# Shaping a nanobody against a DUF4351 protein

The surface we are looking at is largely helical, with a row of acidic side chains beside a nonpolar patch built around a tryptophan. It belongs to a DUF4351 domain-containing protein from Nostocaceae, and our sequence may be just one domain of that protein. The binder covering it is a 122-residue nanobody.

Here is the target: MKEEGREQGQIGEAINLTIRLLTRKFGDIGEEKRSLICGLLLSVVQDLSEALLDFNNVHDLQVWLNNVKS

And here is the starting nanobody: QVQLQESGGGLVQAGGSLRLSCAASGSPVSRNYVGWYRQAPGKEREFVATILRRGTTIYADSVKGRFTISRDNAKNTVYLQMNSLKPEDTAVYYCAVLRTGPVGTVDNVAYWGQGTQVTVSS

Computed backbone of the complex, before any changes:
């Protein structure tokens, strides 16, 4: 259905942008964290993209990912 | 600019449940990061739960599986459903608006409510 295909494309774009921002901020975040981010729902990735503005280090990302309920 | 009013606190026996409410005015809860913090006697205020703008929920480890945060955008209200309450959950519970997503500190809080007392008896 059209909305499902659009959502899949939006998820892919949101994931890619979020990983690029995290990589620019902290350098390589590692495969484990990339894999976790790739499994997030669109709305959760969009919330992550805002939350990362307040991360001070990669540990903050790990804590955020551990505590999220999607 | 944002006003927060908590309600629903009280005395409850261990194993019981309470639902806290946080009615907001001045800004929609759906456009904000709204959360709950608590302060037990002699302890620092600690993070409990938050709901982010797009609905992502985040919980402290100590309450995962027992507490559920939710919101009703039509009533501009955020709820904290607290189940399986323990005496160590005894605290003043504060509703808060955070400046950004939570990182587990009080320094990210933009606005505090007045607090509501929750007392869990053994």

All the structures and binding effects we discuss are computed, and none is measured. Numbering runs sequentially along each chain, without an antibody scheme.

At the outset, the binder's CDR2 loop lies across target Asp47 and reaches toward Glu50 on one side and Trp64 on the other. CDR1 also meets Glu50, while CDR3 meets Asp54. In each round, a script makes one or two substitutions in the best design so far, which we call the template, and we compare the result with it.

## Threonine 56 to glycine, threonine 100 to glycine

We begin by changing threonines 56 and 100 to glycine, which is predicted to weaken binding. In the template, Thr56 in CDR2 hydrogen-bonds to target Asp47 through both side chain and backbone and touches Val68. Thr100 in CDR3 hydrogen-bonds to target Asp54. Glycine removes both hydroxyls and may loosen the loops, but the variant cannot be placed reliably, and we cannot apportion the loss.

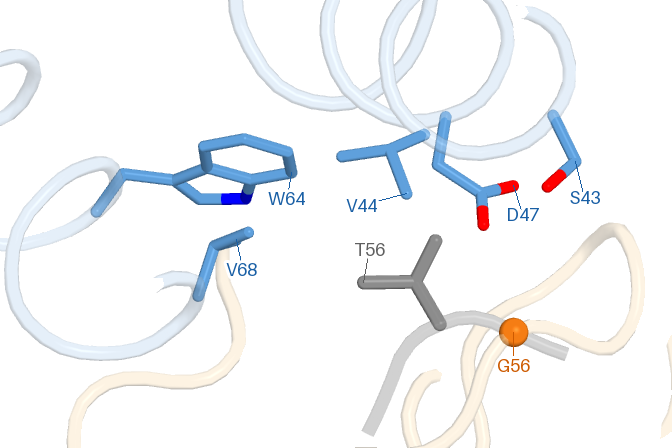
Threonine 56 to glycine near target Asp47, Trp64 and Val68, with the old side chain gray, the new residue orange and the target's residues blue. In every panel, a dashed line is a polar contact in that particular model; the discussion ignores those that don't recur across predictions.

## Leucine 52 to serine, isoleucine 58 to aspartate

With leucine 52 changed to serine and isoleucine 58 to aspartate, the nanobody is predicted to bind far more weakly. Both original CDR2 residues rest against target Trp64, with Leu52 also touching Asp47, and Ile58 reaching Asn67 and Val68. No dependable pose emerges. Polar groups probably make poor cover for this nonpolar patch, though either substitution could be responsible.

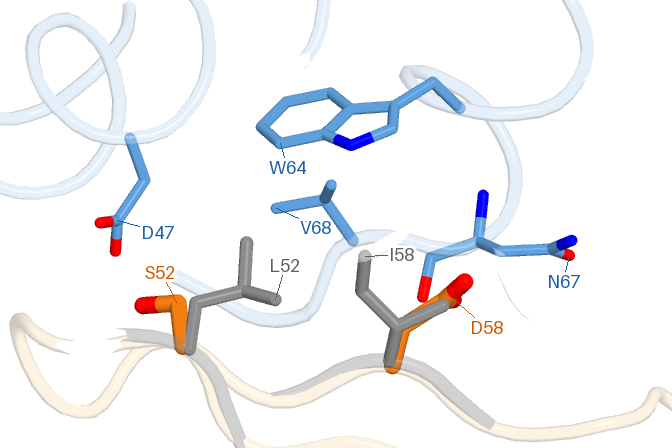
Leucine 52 to serine and isoleucine 58 to aspartate, laid onto the template's pose beside target Asp47, Trp64, Asn67 and Val68.

## Threonine 56 to valine

Threonine 56 to valine is computed to be unfavorable. Valine has nearly threonine's shape, with a methyl in place of the hydroxyl. The docking becomes uncertain, which suggests that the side-chain hydrogen bond to target Asp47 matters.

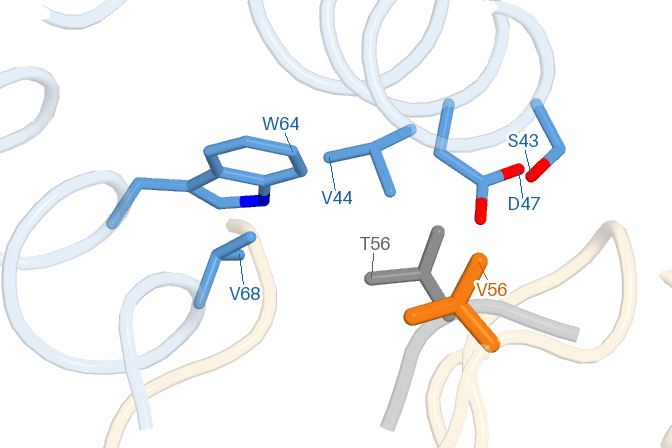
Threonine 56 to valine, among target Ser43, Val44, Asp47, Trp64 and Val68.

## Arginine 53 to tyrosine, threonine 100 to valine

Changing arginine 53 to tyrosine and threonine 100 to valine gives a design that is inferior by the score. Tyrosine cannot keep the salt bridge from CDR2 to target Glu50, and valine cannot keep the hydroxyl's bond to target Asp54. Either loss might matter, and we have no trustworthy pose to consult.

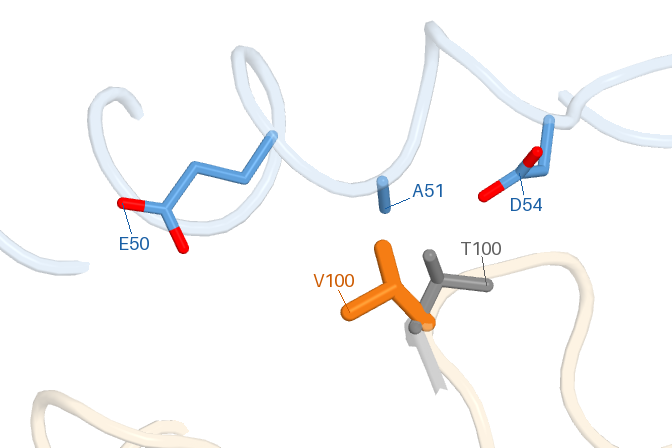
Threonine 100 to valine, beside target Glu50, Ala51 and Asp54.

## Threonine 56 to isoleucine

Threonine 56 to isoleucine is predicted to bind worse. Extra hydrocarbon might suit nearby target Val68, but it offers Asp47 no hydrogen bond, and the binder's placement is unresolved. Glycine, valine and isoleucine all lack the hydroxyl, so that is the likely common cause.

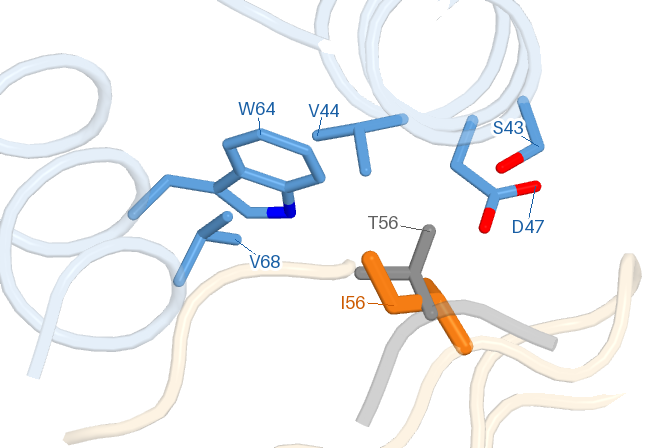
Threonine 56 to isoleucine, near target Asp47, Trp64 and Val68.

## Tyrosine 33 to histidine, arginine 53 to leucine

Tyrosine 33 to histidine, together with arginine 53 to leucine, is predicted to weaken binding. Both original residues engage target Glu50, Tyr33 by a hydrogen bond from CDR1 and Arg53 by its salt bridge. Disturbing two partners of one carboxylate may be too much, although the model yields no convincing complex. Our template is still the starting design.

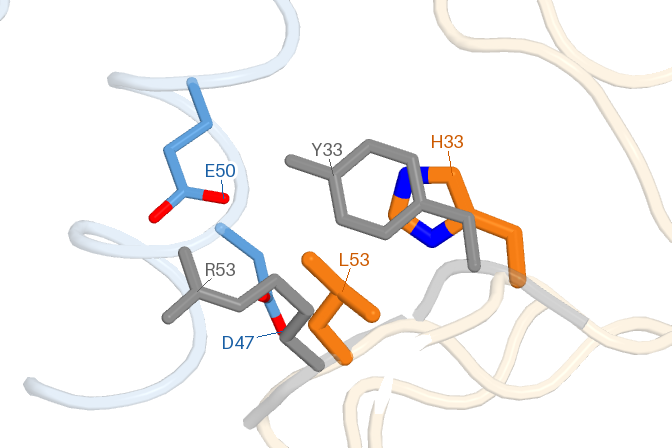
Tyrosine 33 to histidine and arginine 53 to leucine, facing target Asp47 and Glu50.

## Tyrosine 33 to tryptophan, arginine 54 to tyrosine

Now tyrosine 33 becomes tryptophan and arginine 54 becomes tyrosine, and the pair is predicted to strengthen binding. Trp33 trades the hydrogen bond to target Glu50 for contact with Ala51. In CDR2, Tyr54 gives up a salt bridge to Glu50 but lies along target Ser43, Gln46, Asp47 and Glu50, keeping its backbone bond to Asp47.

The backbones of binder Arg53 and Gly55 now bond to Asp47 too. A better-seated loop may outweigh the lost polar contacts, though this round cannot divide the credit. Both substitutions enter the template.

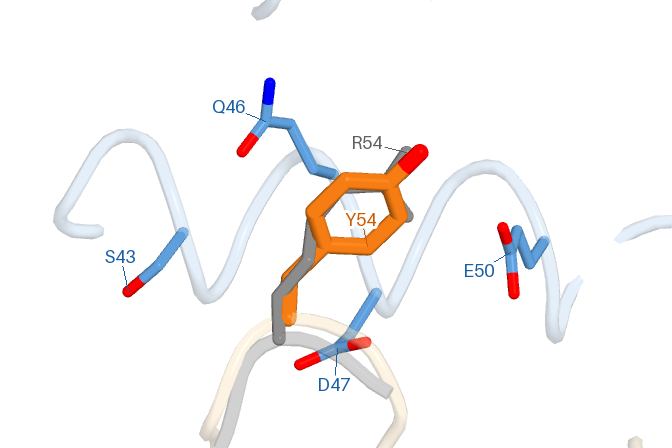
Arginine 54 to tyrosine, alongside target Ser43, Gln46, Asp47 and Glu50.

## Arginine 53 to histidine

The design with arginine 53 changed to histidine is predicted to bind more tightly. The salt bridge to target Glu50 gives way to a hydrogen bond and close packing, while the backbone bond to Asp47 stays. Binder Val103 also gains contact with target Trp64. A compact polar ring perhaps fits here better than a long, flexible charge. We carry His53 forward.

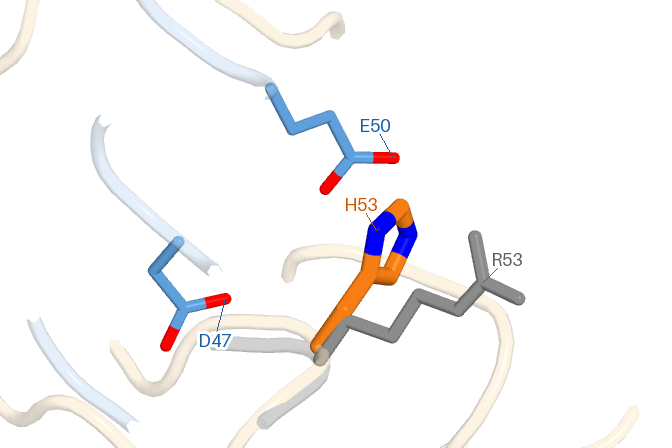
Arginine 53 to histidine, next to target Asp47 and Glu50.

## Threonine 100 to phenylalanine, glycine 101 to arginine

In CDR3, threonine 100 to phenylalanine with glycine 101 to arginine is computed to be unfavorable. Thr100 loses its hydrogen bond to target Asp54 and its contact with Glu50. Gly101 only grazes the target, and both replacements lean on Asp54, yet the arginine forms no salt bridge. Binder Val103 leaves target Trp64, so the added bulk may be displacing the loop.

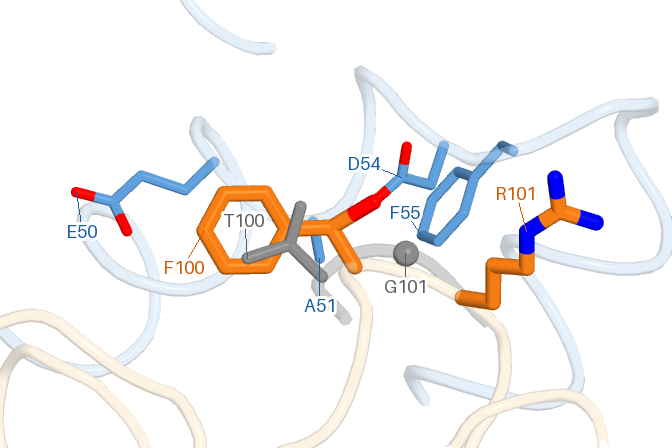
Threonine 100 to phenylalanine and glycine 101 to arginine, by target Glu50, Ala51, Asp54 and Phe55.

## Leucine 52 to phenylalanine

Leucine 52 to phenylalanine leaves predicted binding about the same. The ring touches target Asp47 and Trp64 just as leucine does, so there seems to be room for it but little to gain. The template keeps leucine.

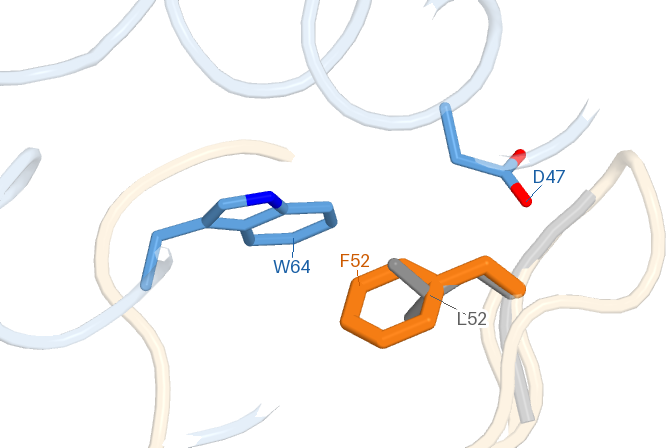
Leucine 52 to phenylalanine, against target Asp47 and Trp64.

## Isoleucine 58 to threonine

Isoleucine 58 to threonine is inferior by the score. Both residues touch target Asn67 and Val68, and elsewhere binder Thr56 gains Val68 while Pro102 loses target Asp60. These contacts do not clearly explain the result, but a smaller, more polar side chain may cover Val68 less well.

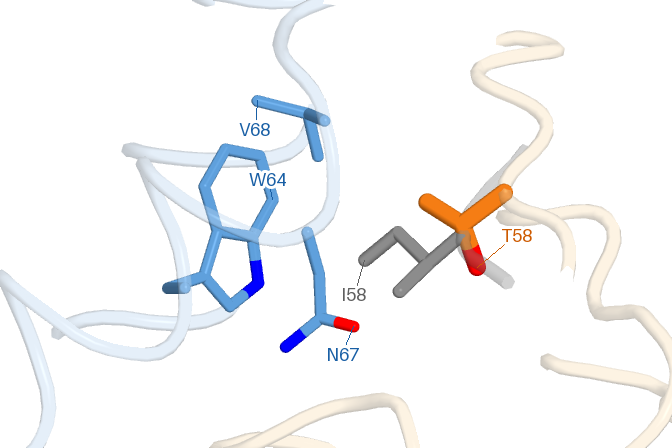
Isoleucine 58 to threonine, near target Trp64, Asn67 and Val68.

## Leucine 52 to alanine

When leucine 52 shrinks to alanine, the nanobody is predicted to bind much worse. Alanine still touches target Asp47 but no longer reaches Trp64, and binder Val103 loses Trp64 as well. Taken with the serine and phenylalanine variants, this suggests that position 52 needs enough nonpolar bulk to meet that tryptophan.

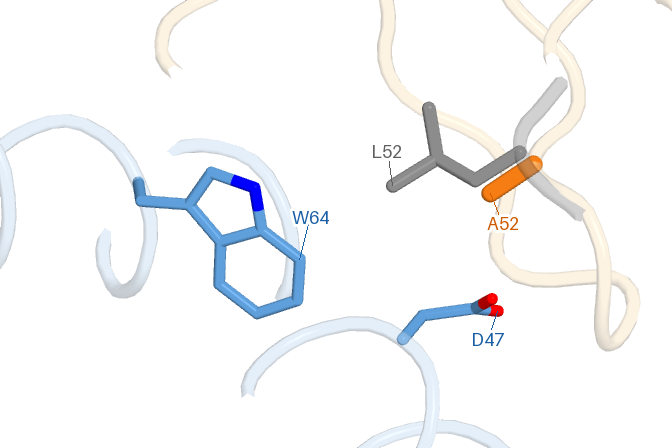
Leucine 52 to alanine, with target Asp47 and Trp64.

## Proline 102 to alanine

Proline 102 to alanine is predicted to strengthen binding. Where proline touches target Asp60, alanine settles against Ala51, Asp54 and Phe55. Other contacts shift: binder Tyr54 gains target Glu50 and Thr56 gains Val68, while Trp33 leaves Ala51 and Val103 leaves Trp64. Removing proline's rigid ring plausibly lets CDR3 tuck a methyl into this partly nonpolar spot. Ala102 joins the template.

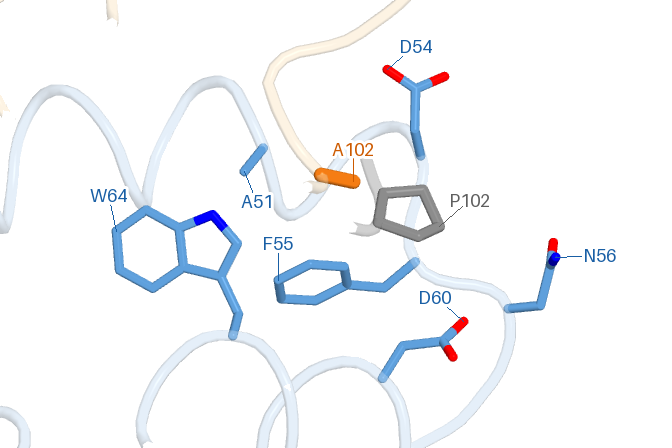
Proline 102 to alanine, amid target Ala51, Asp54, Phe55, Asp60 and Trp64.

## Isoleucine 58 to phenylalanine

With isoleucine 58 changed to phenylalanine, the design is predicted to bind more weakly. The ring adds target Trp64 to Asn67 and Val68, but binder Tyr54, Thr56 and Ala102 lose contact with target Glu50, Val68 and Asp54, respectively. Since threonine also falls short, isoleucine seems to offer a useful balance of size and nonpolar character.

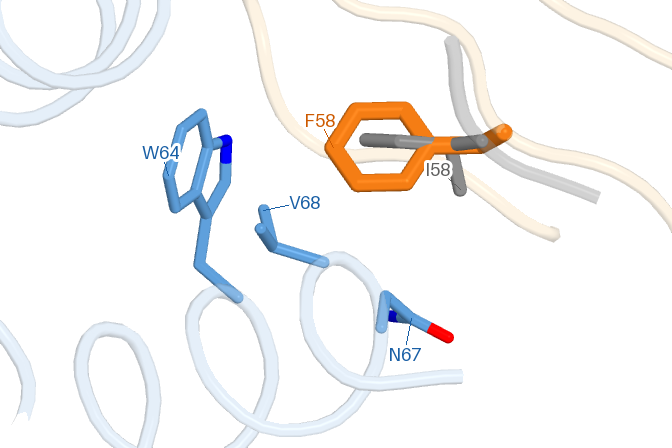
Isoleucine 58 to phenylalanine, beside target Trp64, Asn67 and Val68.

## Threonine 100 to serine

Threonine 100 to serine is computed to be roughly neutral. In this template, threonine simply rests against target Asp54. Serine adds a hydrogen bond there, while framework Lys64 of the binder loses target Ser70. Either small hydroxyl residue appears acceptable, and threonine stays.

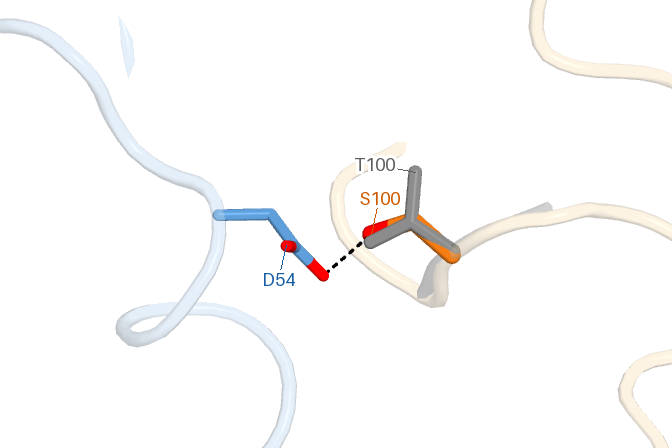
Threonine 100 to serine, opposite target Asp54.

## Glycine 104 to phenylalanine

Glycine 104 to phenylalanine is predicted to weaken binding. This CDR3 glycine only brushes target Val63 and Asn67, whereas the ring presses on Asn67. Binder Ala102 picks up target Asp60 and a backbone bond to Asn67, but Gly101 loses its backbone bond to Trp64, and Thr100 loses Asp54. Accommodating the ring apparently rearranges the loop at a net cost.

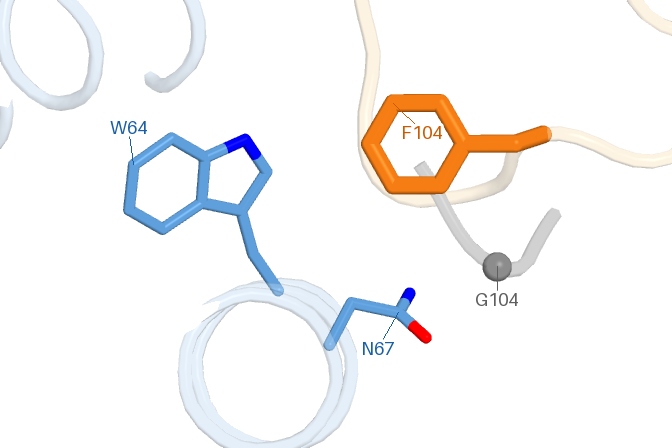
Glycine 104 to phenylalanine near target Trp64 and Asn67, with the old binder laid onto the new pose.

## Tyrosine 54 to arginine

Changing tyrosine 54 back to arginine is computed to be strongly unfavorable. Arginine forms salt bridges with target Asp47 and Glu50, yet it loses Ser43, and binder His53 and Gly55 lose their backbone bonds to Asp47. Those same backbone bonds first appear with Tyr54. Here the position changes alone, supporting the idea that the ring seats CDR2 in a way that charge pairing cannot replace.

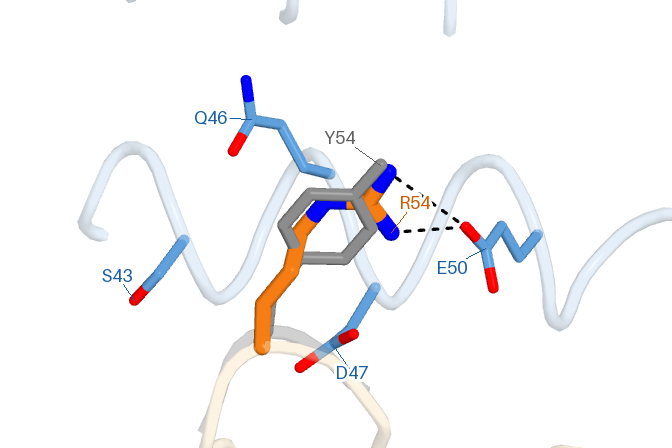
Tyrosine 54 to arginine, along target Ser43, Gln46, Asp47 and Glu50.

## Histidine 53 to arginine, isoleucine 58 to phenylalanine

Histidine 53 to arginine, combined with isoleucine 58 to phenylalanine, is predicted to bind worse. Arg53 restores the salt bridge to target Glu50, and Phe58 reaches target Trp64. However, binder Tyr54 loses Glu50, Thr56 loses Val68, and Gly101 loses its backbone bond to Trp64. Each substitution is the poorer option when compared singly, so both may contribute.

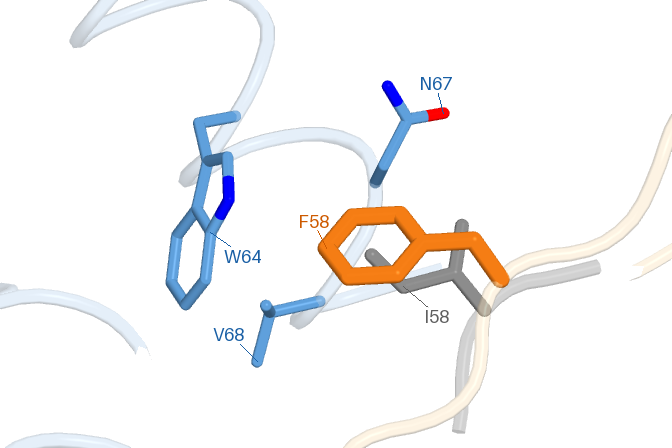
Isoleucine 58 to phenylalanine, facing target Trp64, Asn67 and Val68.

## Trp33, His53, Tyr54 and Ala102 together

The best design overall carries tyrosine 33 to tryptophan, arginine 53 to histidine, arginine 54 to tyrosine and proline 102 to alanine. It is predicted to bind far better than the starting nanobody, with a confidently modelled interface.

Its sequence is: QVQLQESGGGLVQAGGSLRLSCAASGSPVSRNWVGWYRQAPGKEREFVATILHYGTTIYADSVKGRFTISRDNAKNTVYLQMNSLKPEDTAVYYCAVLRTGAVGTVDNVAYWGQGTQVTVSS

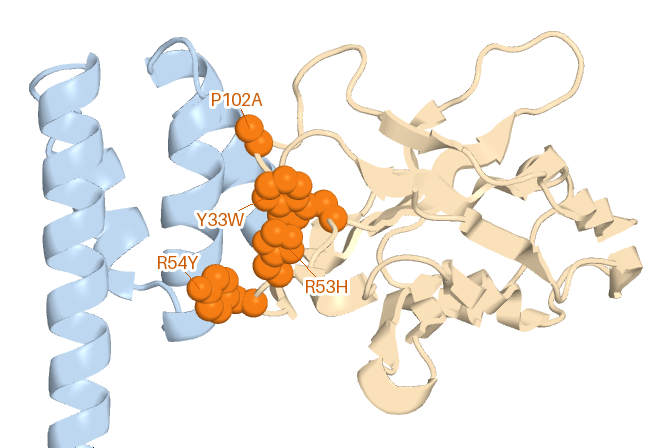
The whole final complex, with the target pale blue, the binder pale orange and the side chains that differ from the start as orange spheres.

So what does this target want? The predictions favor a CDR2 that surrounds target Asp47 with backbone hydrogen bonds from binder positions 53 through 56, plus the hydroxyl of Thr56. They favor histidine at 53 against target Glu50 and tyrosine at 54 along the helix. For the patch around target Trp64 and Val68, they favor leucine or phenylalanine at binder position 52 and isoleucine at 58.

In CDR3, the predictions favor small residues: threonine or serine at 100 beside target Asp54, alanine at 102 against Ala51 and Phe55, and glycine at 101 and 104. The backbones of binder Gly101 and Val103 bond to target Trp64 and Asn67. Trp33 is never tested alone and has no clear final contact, so its value remains open.

By these predictions, we should avoid removing the hydroxyl at 56, shrinking 52, making 58 polar or aromatic, and crowding CDR3. We should also resist choosing arginine at 53 or 54 simply because the target is acidic, since at both positions a closely fitting ring is predicted to bind better than a salt bridge.